The target was C-type lectin 37Db-like from Nicrophorus vespilloides.

Target sequence: MNLKLLTILLVALDGSSTLTFVRRSPFHYEYKDIFYYFETFYKATWFKAFMSCSKMGMQLLSIDSDEEFDKIHEFLKDKIEYKPELSIWTSGAMKRIGQFNWINTGYPVRLSKWHPGEPNNYGGREYCLKIWINDNRFLLDDDRCDREMHFICESRKSSSDCIFYII

Starting minibinder sequence: MSDLSEDEPQRIIFNIFARFLRLFGINIDSPDDLSVDEIMDELTEDDLEAGEDLTEEQIREIARSLQRWLQ

Here is the predicted structure of the unmutated complex.
């Protein structure tokens, strides 16, 4: 299925800007100064998802607050209706048993949106952090880093940055 | 006390990134040895060609992300 159109918008650079190429699709979302892109074209392991975001000049998703988490949920409501069970990689990685930190910022994950009893590394070696969507639940869960799933990239706006959308 | 088992997740994640950084000719054996400036100083034109889809700044940001996470 390649029915989604990617839009390319060229934005003028200032003299020291980093060029960022972002595929434009109906899965783009913006909250405050953060762009989000939900990659649904393919699935990837955690590290490949991390690298895919980096290649686009973006970063694998980090979530600073429960408010941001709820906004991401709102963005994904239409996708939940079409795919009532989804797993989505974030940049969260387990630093110590039961403690996740965002690779992007280094800060601990301090969200209240965990699956009951998580994070507990149940079954062992579940060191990567995902959003798990099942029916009406939209919660954080741990998983093995070698599982392949969709992912969300983010990019934070800067007055010196330009973002290209690919149509 | 089983410090090694408590730190196993950190070591596994570190090893994934260390393997990637070795593609650029950078060998990092300890989280404390990681340096963004050292990584950029050791990159050659051949190393950059091997990671041709990544810019120098993207490689630097990857190293910074790992460094922040290890703190």
């Amino acid at each position: 299925m390649n029915l989604k159109l990617l839009t390319i918008l060229l934005v003028a650079l200032d003299g020291s800007s980093t060029l960022t190429f972002v595929r434009r699709s109906p899965f783009h979302y913006e909250y405050k100064d953060i762009f989000y892109y939900f990659e649904t074209f393919y699935k990837a392991t955690w590290f490949k998802a991390f690298m895919s975001c980096s290649k686009m000049g973006m970063q694998l998703l980090s979530i600073d607050s429960d408010e941001e988490f709820d906004k991401i949920h709102e963005f994904l409501k239409d996708k939940i209706e079409y795919k009532p069970e989804l797993s989505i990689w974030t940049s969260g990685a387990m630093k110590r048993i039961g403690q996740f930190n965002w690779i992007n910022t280094g800060y601990p994950v301090r969200l209240s949106k965990w699956h009951p009893g998580e994070p507990n590394n149940y079954g062992g070696r579940e060191y990567c952090l995902k959003i798990w969507i099942n029916d009406n639940r939209f919660l954080l869960d741990d998983d093995r880093c070698d599982r392949e799933m969709h992912f969300i990239c983010e990019s934070r706006k800067s007055s010196s940055d330009c973002i290209f959308y690919i149509i | 006390m089983s410090d090694l088992s408590e730190d196993e997740p950190q070591r596994i994640i570190f090893n994934i990134f260390a393997r990637f950084l070795r593609l650029f000719g950078i060998n990092i054996d300890s989280p404390d040895d990681l340096s963004v400036d050292e990584i950029m100083d050791e990159l050659t034109e051949d190393d950059l060609e091997a990671g041709e889809d990544l810019t120098e700044e993207q490689i630097r940001e990857i190293a910074r992300s790992l460094q922040r996470w290890l703190q």

All structures were predicted and all binding outcomes were computed from them, not measured.

The first round combined E8D, in the binder's helix 1, with L54E, in a loop. Glu8 had formed a salt bridge with target Arg125, and Leu54 had rested against target Met51, Ser54 and Lys55. The mutations left predicted binding essentially as it was, and the starting design remained the current lead. Both new residues only grazed target Lys55, the pose shifted, and binder Asp53 lost its salt bridge to that lysine. Neither original side chain appeared essential.

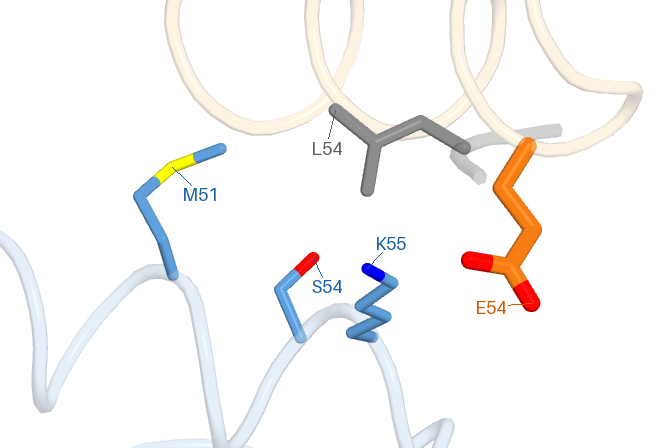
L54E is shown with the old side chain in gray, the new one in orange, and target Met51, Ser54 and Lys55 in blue. The close-ups each come from a single predicted structure, whose polar contacts are dashed; the discussion ignores those that don't recur across predictions.

Round 2 paired E8Y with R68G. Besides the glutamate that bridged to target Arg125, this replaced a helix 3 arginine that hydrogen-bonded to the target's Asn104 backbone and touched Thr105. Compared with the current lead, the variant showed no clear change in predicted affinity. Tyr8 and Gly68 only brushed target Tyr127 and Gly106, respectively. New contacts elsewhere, with target Met51 and Met94, may have offset the losses.

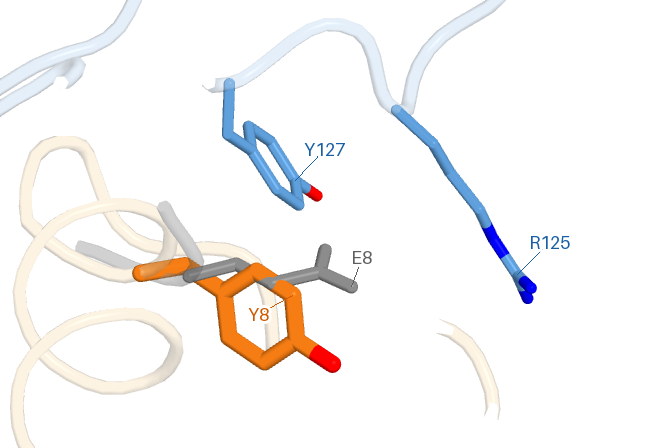
E8Y is shown with target Arg125 and Tyr127.

Round 3 introduced I62Q in helix 3, where Ile62 lay against target Phe50 and Met51. With this mutation, the binder was predicted to hold the target less firmly. No reliable pose emerged, but a polar amide probably suited this nonpolar patch poorly.

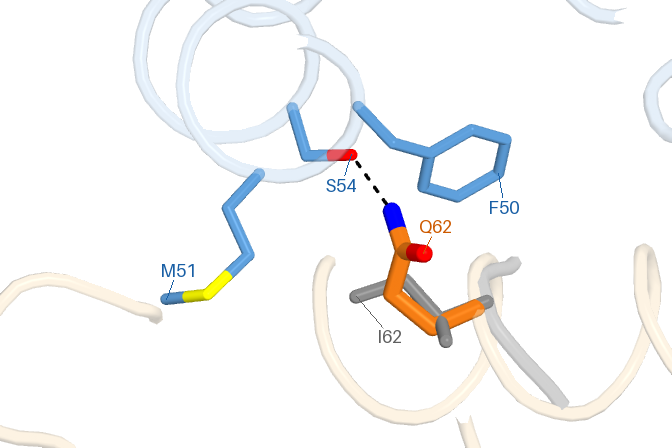
I62Q is shown with target Phe50, Met51 and Ser54.

Round 4 tested P9F in helix 1, where the proline nestled against target Met94, Ile97 and Tyr127. The modelled association was disfavored relative to the current lead. The variant could not be placed with confidence; a large aromatic ring may not have fitted the space occupied by the compact proline.

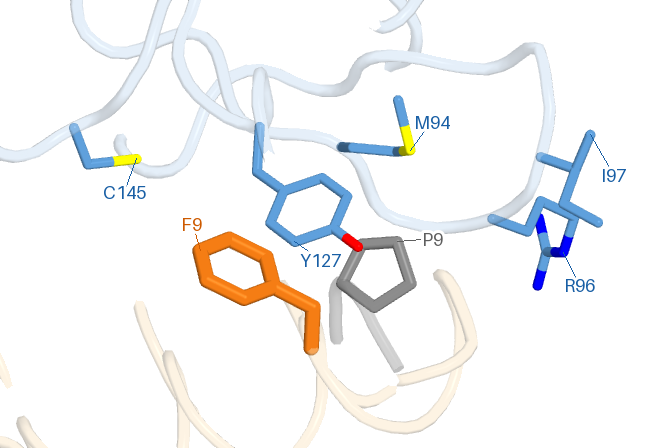
P9F is shown with target Met94, Ile97 and Tyr127.

In round 5, W69K replaced a helix 3 tryptophan that touched target Ala93, Met94, Lys95, Asn101 and Ile103 and hydrogen-bonded to the backbones of Ala93 and Asn101. Introducing it produced a large decline in predicted binding. The resulting pose was uncertain. A flexible, charged lysine presumably could not replace the broad ring that had covered this surface.

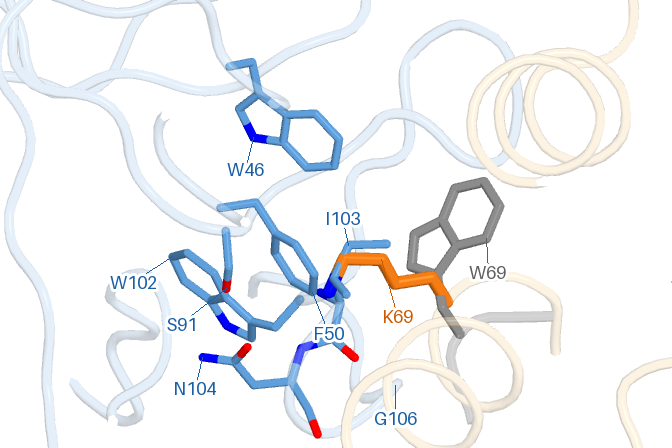
W69K, laid onto the earlier design's pose, is shown with target Trp46, Phe50, Trp102 and Ile103.

Round 6 examined F17Y in helix 1, where Phe17 sat among target Trp46, Phe47, Phe50 and Ile103. In terms of computed binding, this was a step backward from the current lead. No dependable geometry was obtained. Tyrosine adds only a hydroxyl, so the hydrophobic cluster may have lacked either room or a hydrogen-bond partner for that group.

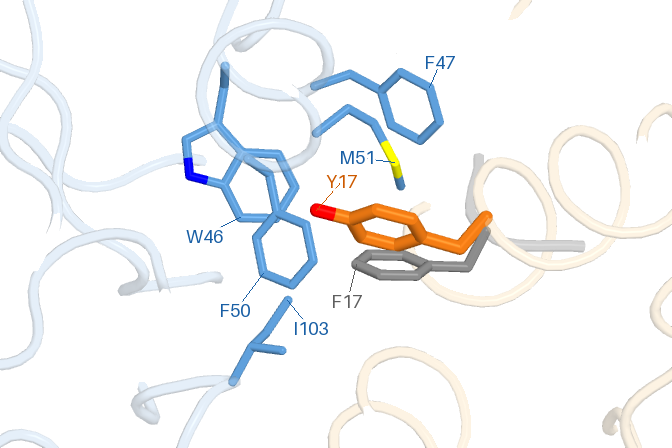
F17Y is shown with target Trp46, Phe47, Phe50 and Ile103.

In round 7, D53E lengthened a loop residue that lay against target Lys55 and formed a salt bridge with it. The mutation left predicted binding about where it was. Glu53 made no steady contact with the target, suggesting that the charge pair had contributed little, as is common for salt bridges exposed to water.

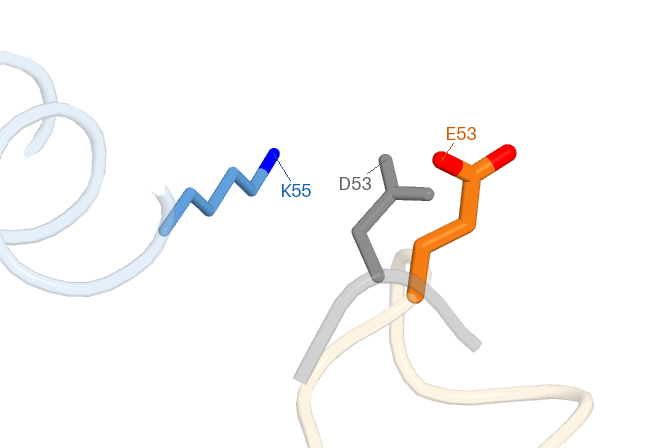
D53E is shown with target Lys55.

Round 8 combined I16F in helix 1 with I59V in helix 3. Ile16 had touched target Phe47, whereas Ile59 had no consistent target contact. Compared with the current lead, the variant showed a gain in predicted affinity, and both mutations were carried forward. Phe16 reached target Trp46 and Cys145 as well as Phe47, Val59 stayed off the interface, and binder Glu42 gained a salt bridge to target Arg125. Broader aromatic packing was a plausible cause, although neither mutation was tested alone.

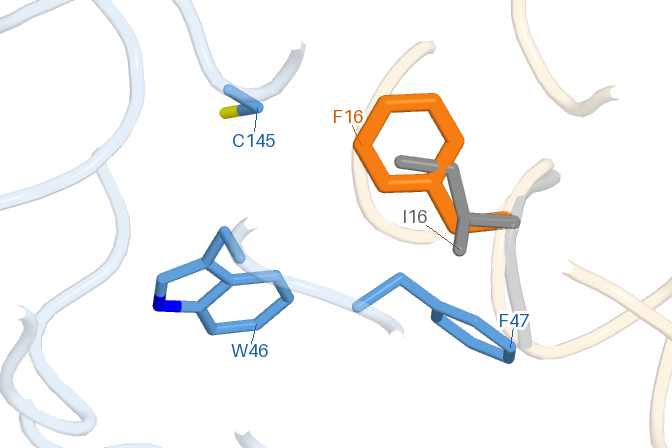
I16F is shown with target Trp46, Phe47 and Cys145.

Round 9 introduced P9V at the proline that now contacted target Met94, Arg96, Ile97 and Tyr127. With valine there, the binder was predicted to hold the target far less firmly, and its placement was unresolved. Since both a small and a large hydrophobic replacement had fared badly, proline's particular shape or backbone constraint probably mattered more than size alone.

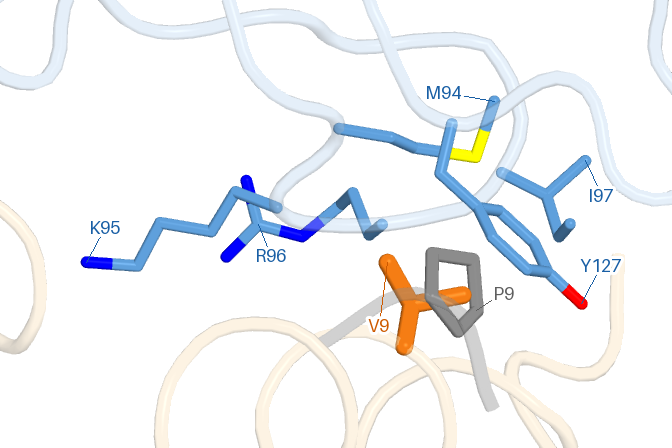
P9V is shown with target Met94, Arg96, Ile97 and Tyr127.

Round 10 tested Q10K in helix 1, where Gln10 leaned on target Lys95. The modelled association was favored over the current lead, and the mutation was kept. Lys10 lay against the same target lysine despite their like charges, and no new contact appeared, so the contacts did not explain the gain.

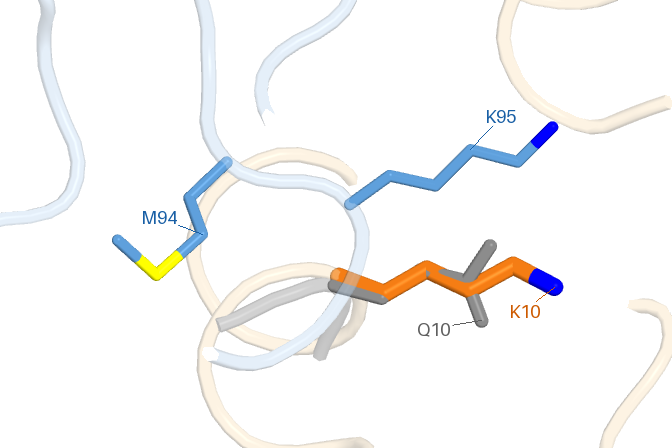
Q10K is shown with target Met94 and Lys95.

In round 11, L70F enlarged a helix 3 residue that scarcely reached target Lys95. Introducing it brought a steep decline in predicted binding. Phe70 made equally marginal contact. Binder Asp53 lost its salt bridge, but that loss had been tolerated before, leaving the decline without a clear cause at the interface.

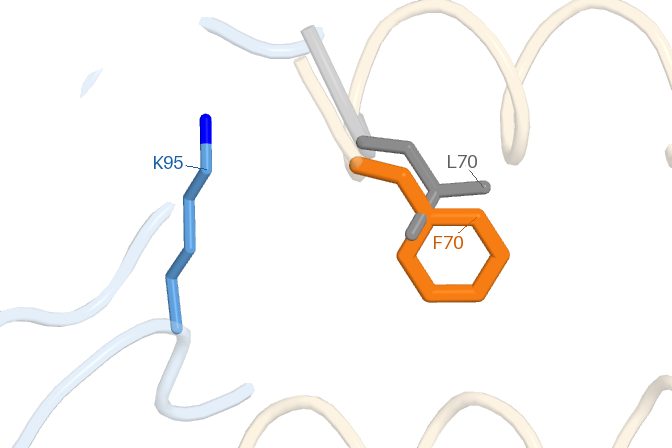
L70F is shown with target Lys95.

Round 12 paired D47E in helix 2 with W69F. Asp47 had hydrogen-bonded to target Thr45 and touched Lys48, while Trp69 covered the target patch around Ala93 and Ile103. For computed binding, the pair was neither a gain nor a loss, and it was not retained. Glu47 kept its hydrogen bond and added packing with target Thr45 and Phe47. Phe69 preserved most of the tryptophan's contacts but lost target Met94 and the hydrogen bond to Asn101. Set beside W69K, this suggested that aromatic coverage mattered most, although D47E may have masked a cost.

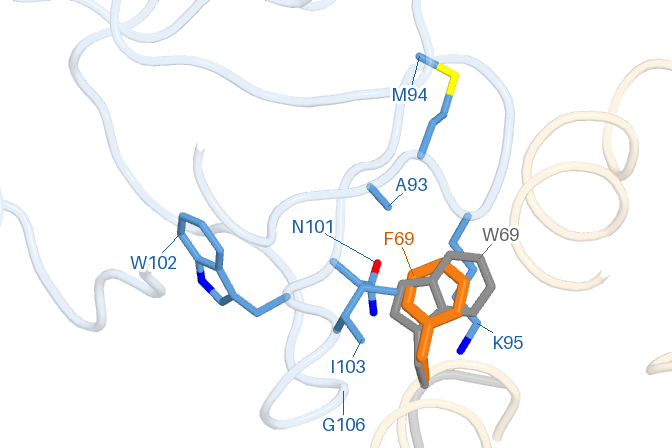
W69F is shown with target Ala93, Lys95, Asn101 and Ile103.

Round 13 examined E6L in helix 1, where Glu6 rested on target Ile97. The mutation weakened predicted binding. Leu6 made a backbone-to-backbone hydrogen bond with Ile97 in place of that packing, and binder Asp53 lost its salt bridge. The leucine may have been left exposed, with no hydrophobic contact in return.

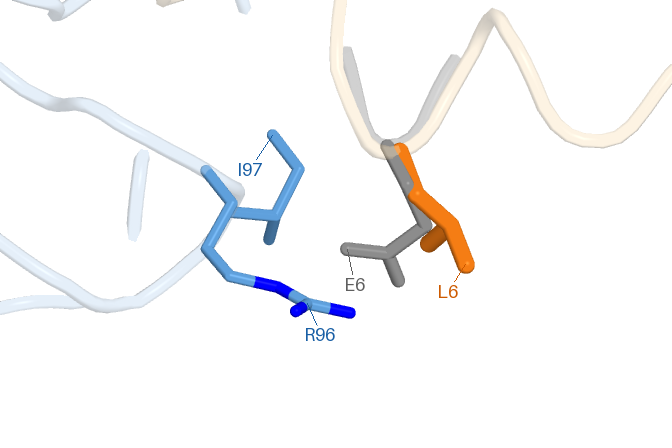
E6L is shown with target Arg96 and Ile97.

In round 14, E6N replaced the same glutamate beside target Ile97. Compared with the current lead, the variant showed no real change in predicted affinity. Asn6 made the backbone bond seen with leucine, plus a side-chain hydrogen bond to the Ile97 backbone. The position therefore seemed to favor polarity without requiring a negative charge.

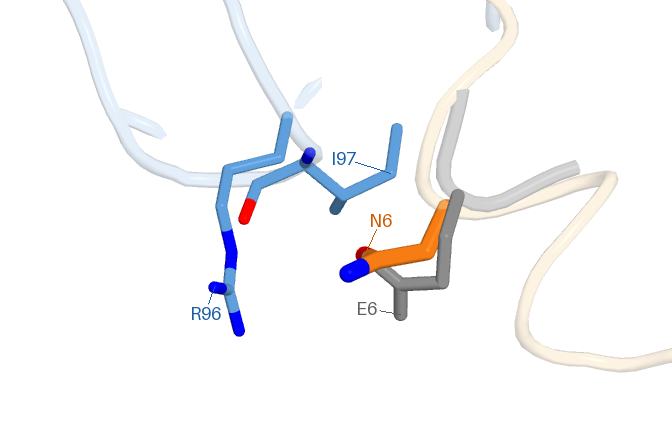
E6N is shown with target Arg96 and Ile97.

Round 15 introduced L43I at a binder loop position that touched target Phe47. With this mutation, the binder was predicted to hold the target far more firmly, and it became the current lead. Ile43 still met Phe47, but other contacts rearranged: binder Phe16, Glu42 and Asp47 gained target Met51, Asp146 and Phe47, respectively. Binder Phe17 and Phe20 left Phe47, and Phe16 left target Cys145. Branching closer to the backbone may have reseated the binder around Phe47.

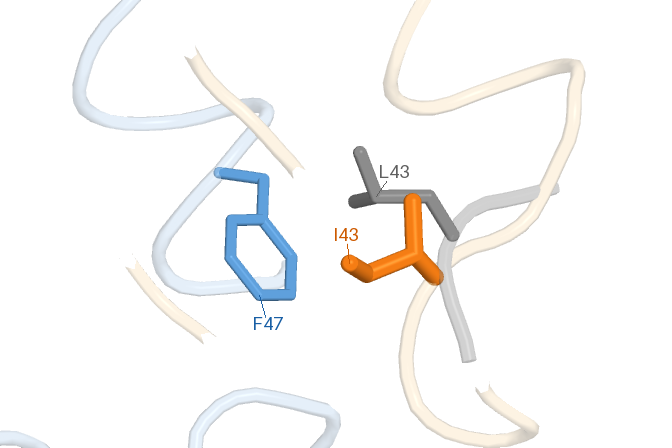
L43I is shown with target Phe47.

Round 16 combined E8Q with I43S. Glu8 had engaged target Arg125 and Tyr127, and Ile43 had lain against target Phe47. The modelled association was disfavored relative to the current lead. Gln8 exchanged the salt bridge for a hydrogen bond to Tyr127, and Ser43 had no stable contact. Since earlier variants had tolerated losing Glu8, lost hydrophobic packing at position 43 was the likelier cause, though the two were not separated.

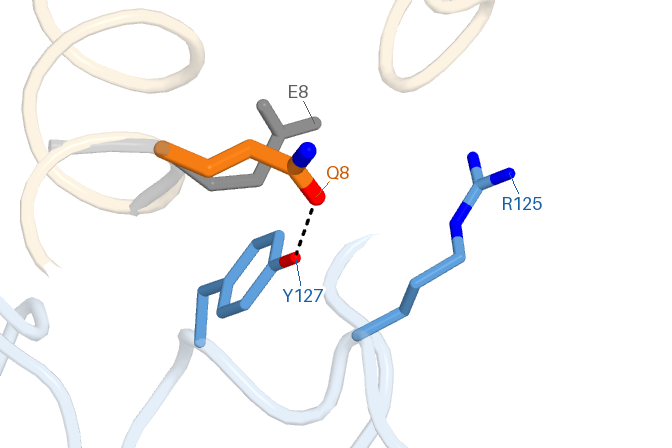
E8Q is shown with target Arg125 and Tyr127.

Round 17 tested A50V in helix 2, where Ala50 sat against target Lys48 and Met51 and its backbone hydrogen-bonded to Lys55. Introducing valine gave a large decline in predicted binding. Val50 kept the packing but lost the hydrogen bond, and binder Glu42, Ile43 and Asp47 all lost contacts. The bulkier side chain, also less suited to a helix, may have pushed this segment away from the target.

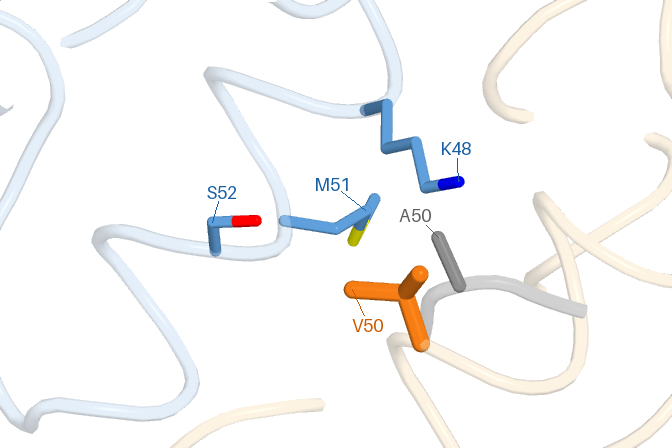
A50V is shown with target Lys48, Met51 and Ser52.

In round 18, R68W replaced the arginine that hydrogen-bonded to the backbone of target Asn104. In terms of predicted binding, this was a step backward. Trp68 only skimmed target Gly106. Glycine had lost the same bond without apparent cost, albeit alongside E8Y, so poorly accommodated bulk was the more plausible explanation.

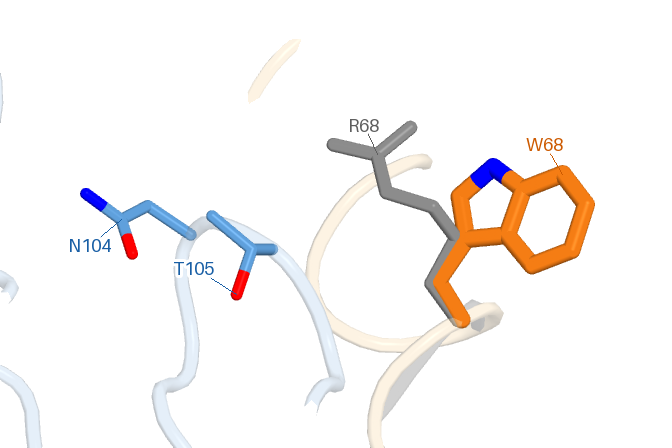
R68W is shown with target Asn104 and Thr105.

The best design overall came from round 15 and carried Q10K, I16F, L43I and I59V. It was predicted to bind far better than the starting design, with a confidently modelled interface.

Final sequence: MSDLSEDEPKRIIFNFFARFLRLFGINIDSPDDLSVDEIMDEITEDDLEAGEDLTEEQVREIARSLQRWLQ

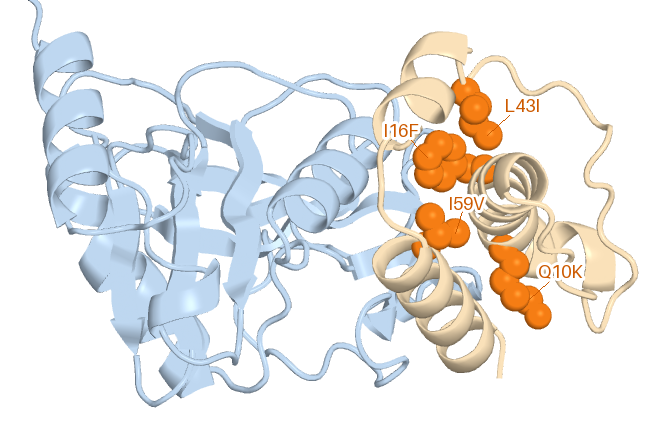
The final complex is shown with the target in pale blue, the binder in pale orange and the mutated side chains as orange spheres.

Taken together, the predictions favored hydrophobic coverage of the target helix bearing Trp46, Phe47, Phe50 and Met51. On the binder, this meant phenylalanine at 17, isoleucines at 43 and 62, a small alanine at 50 and probably phenylalanine at 16. The target surface from Ala93 to Ile103 favored proline at binder position 9 and an aromatic ring at 69. Lysine was preferred to glutamine at 10 and a polar residue to leucine at 6, whereas the salt bridges from 8 and 53 appeared dispensable. The changes to avoid were added polarity at 17, 62 and probably 43, lysine at 69, replacement of Pro9, and extra bulk at 50, 68 or 70.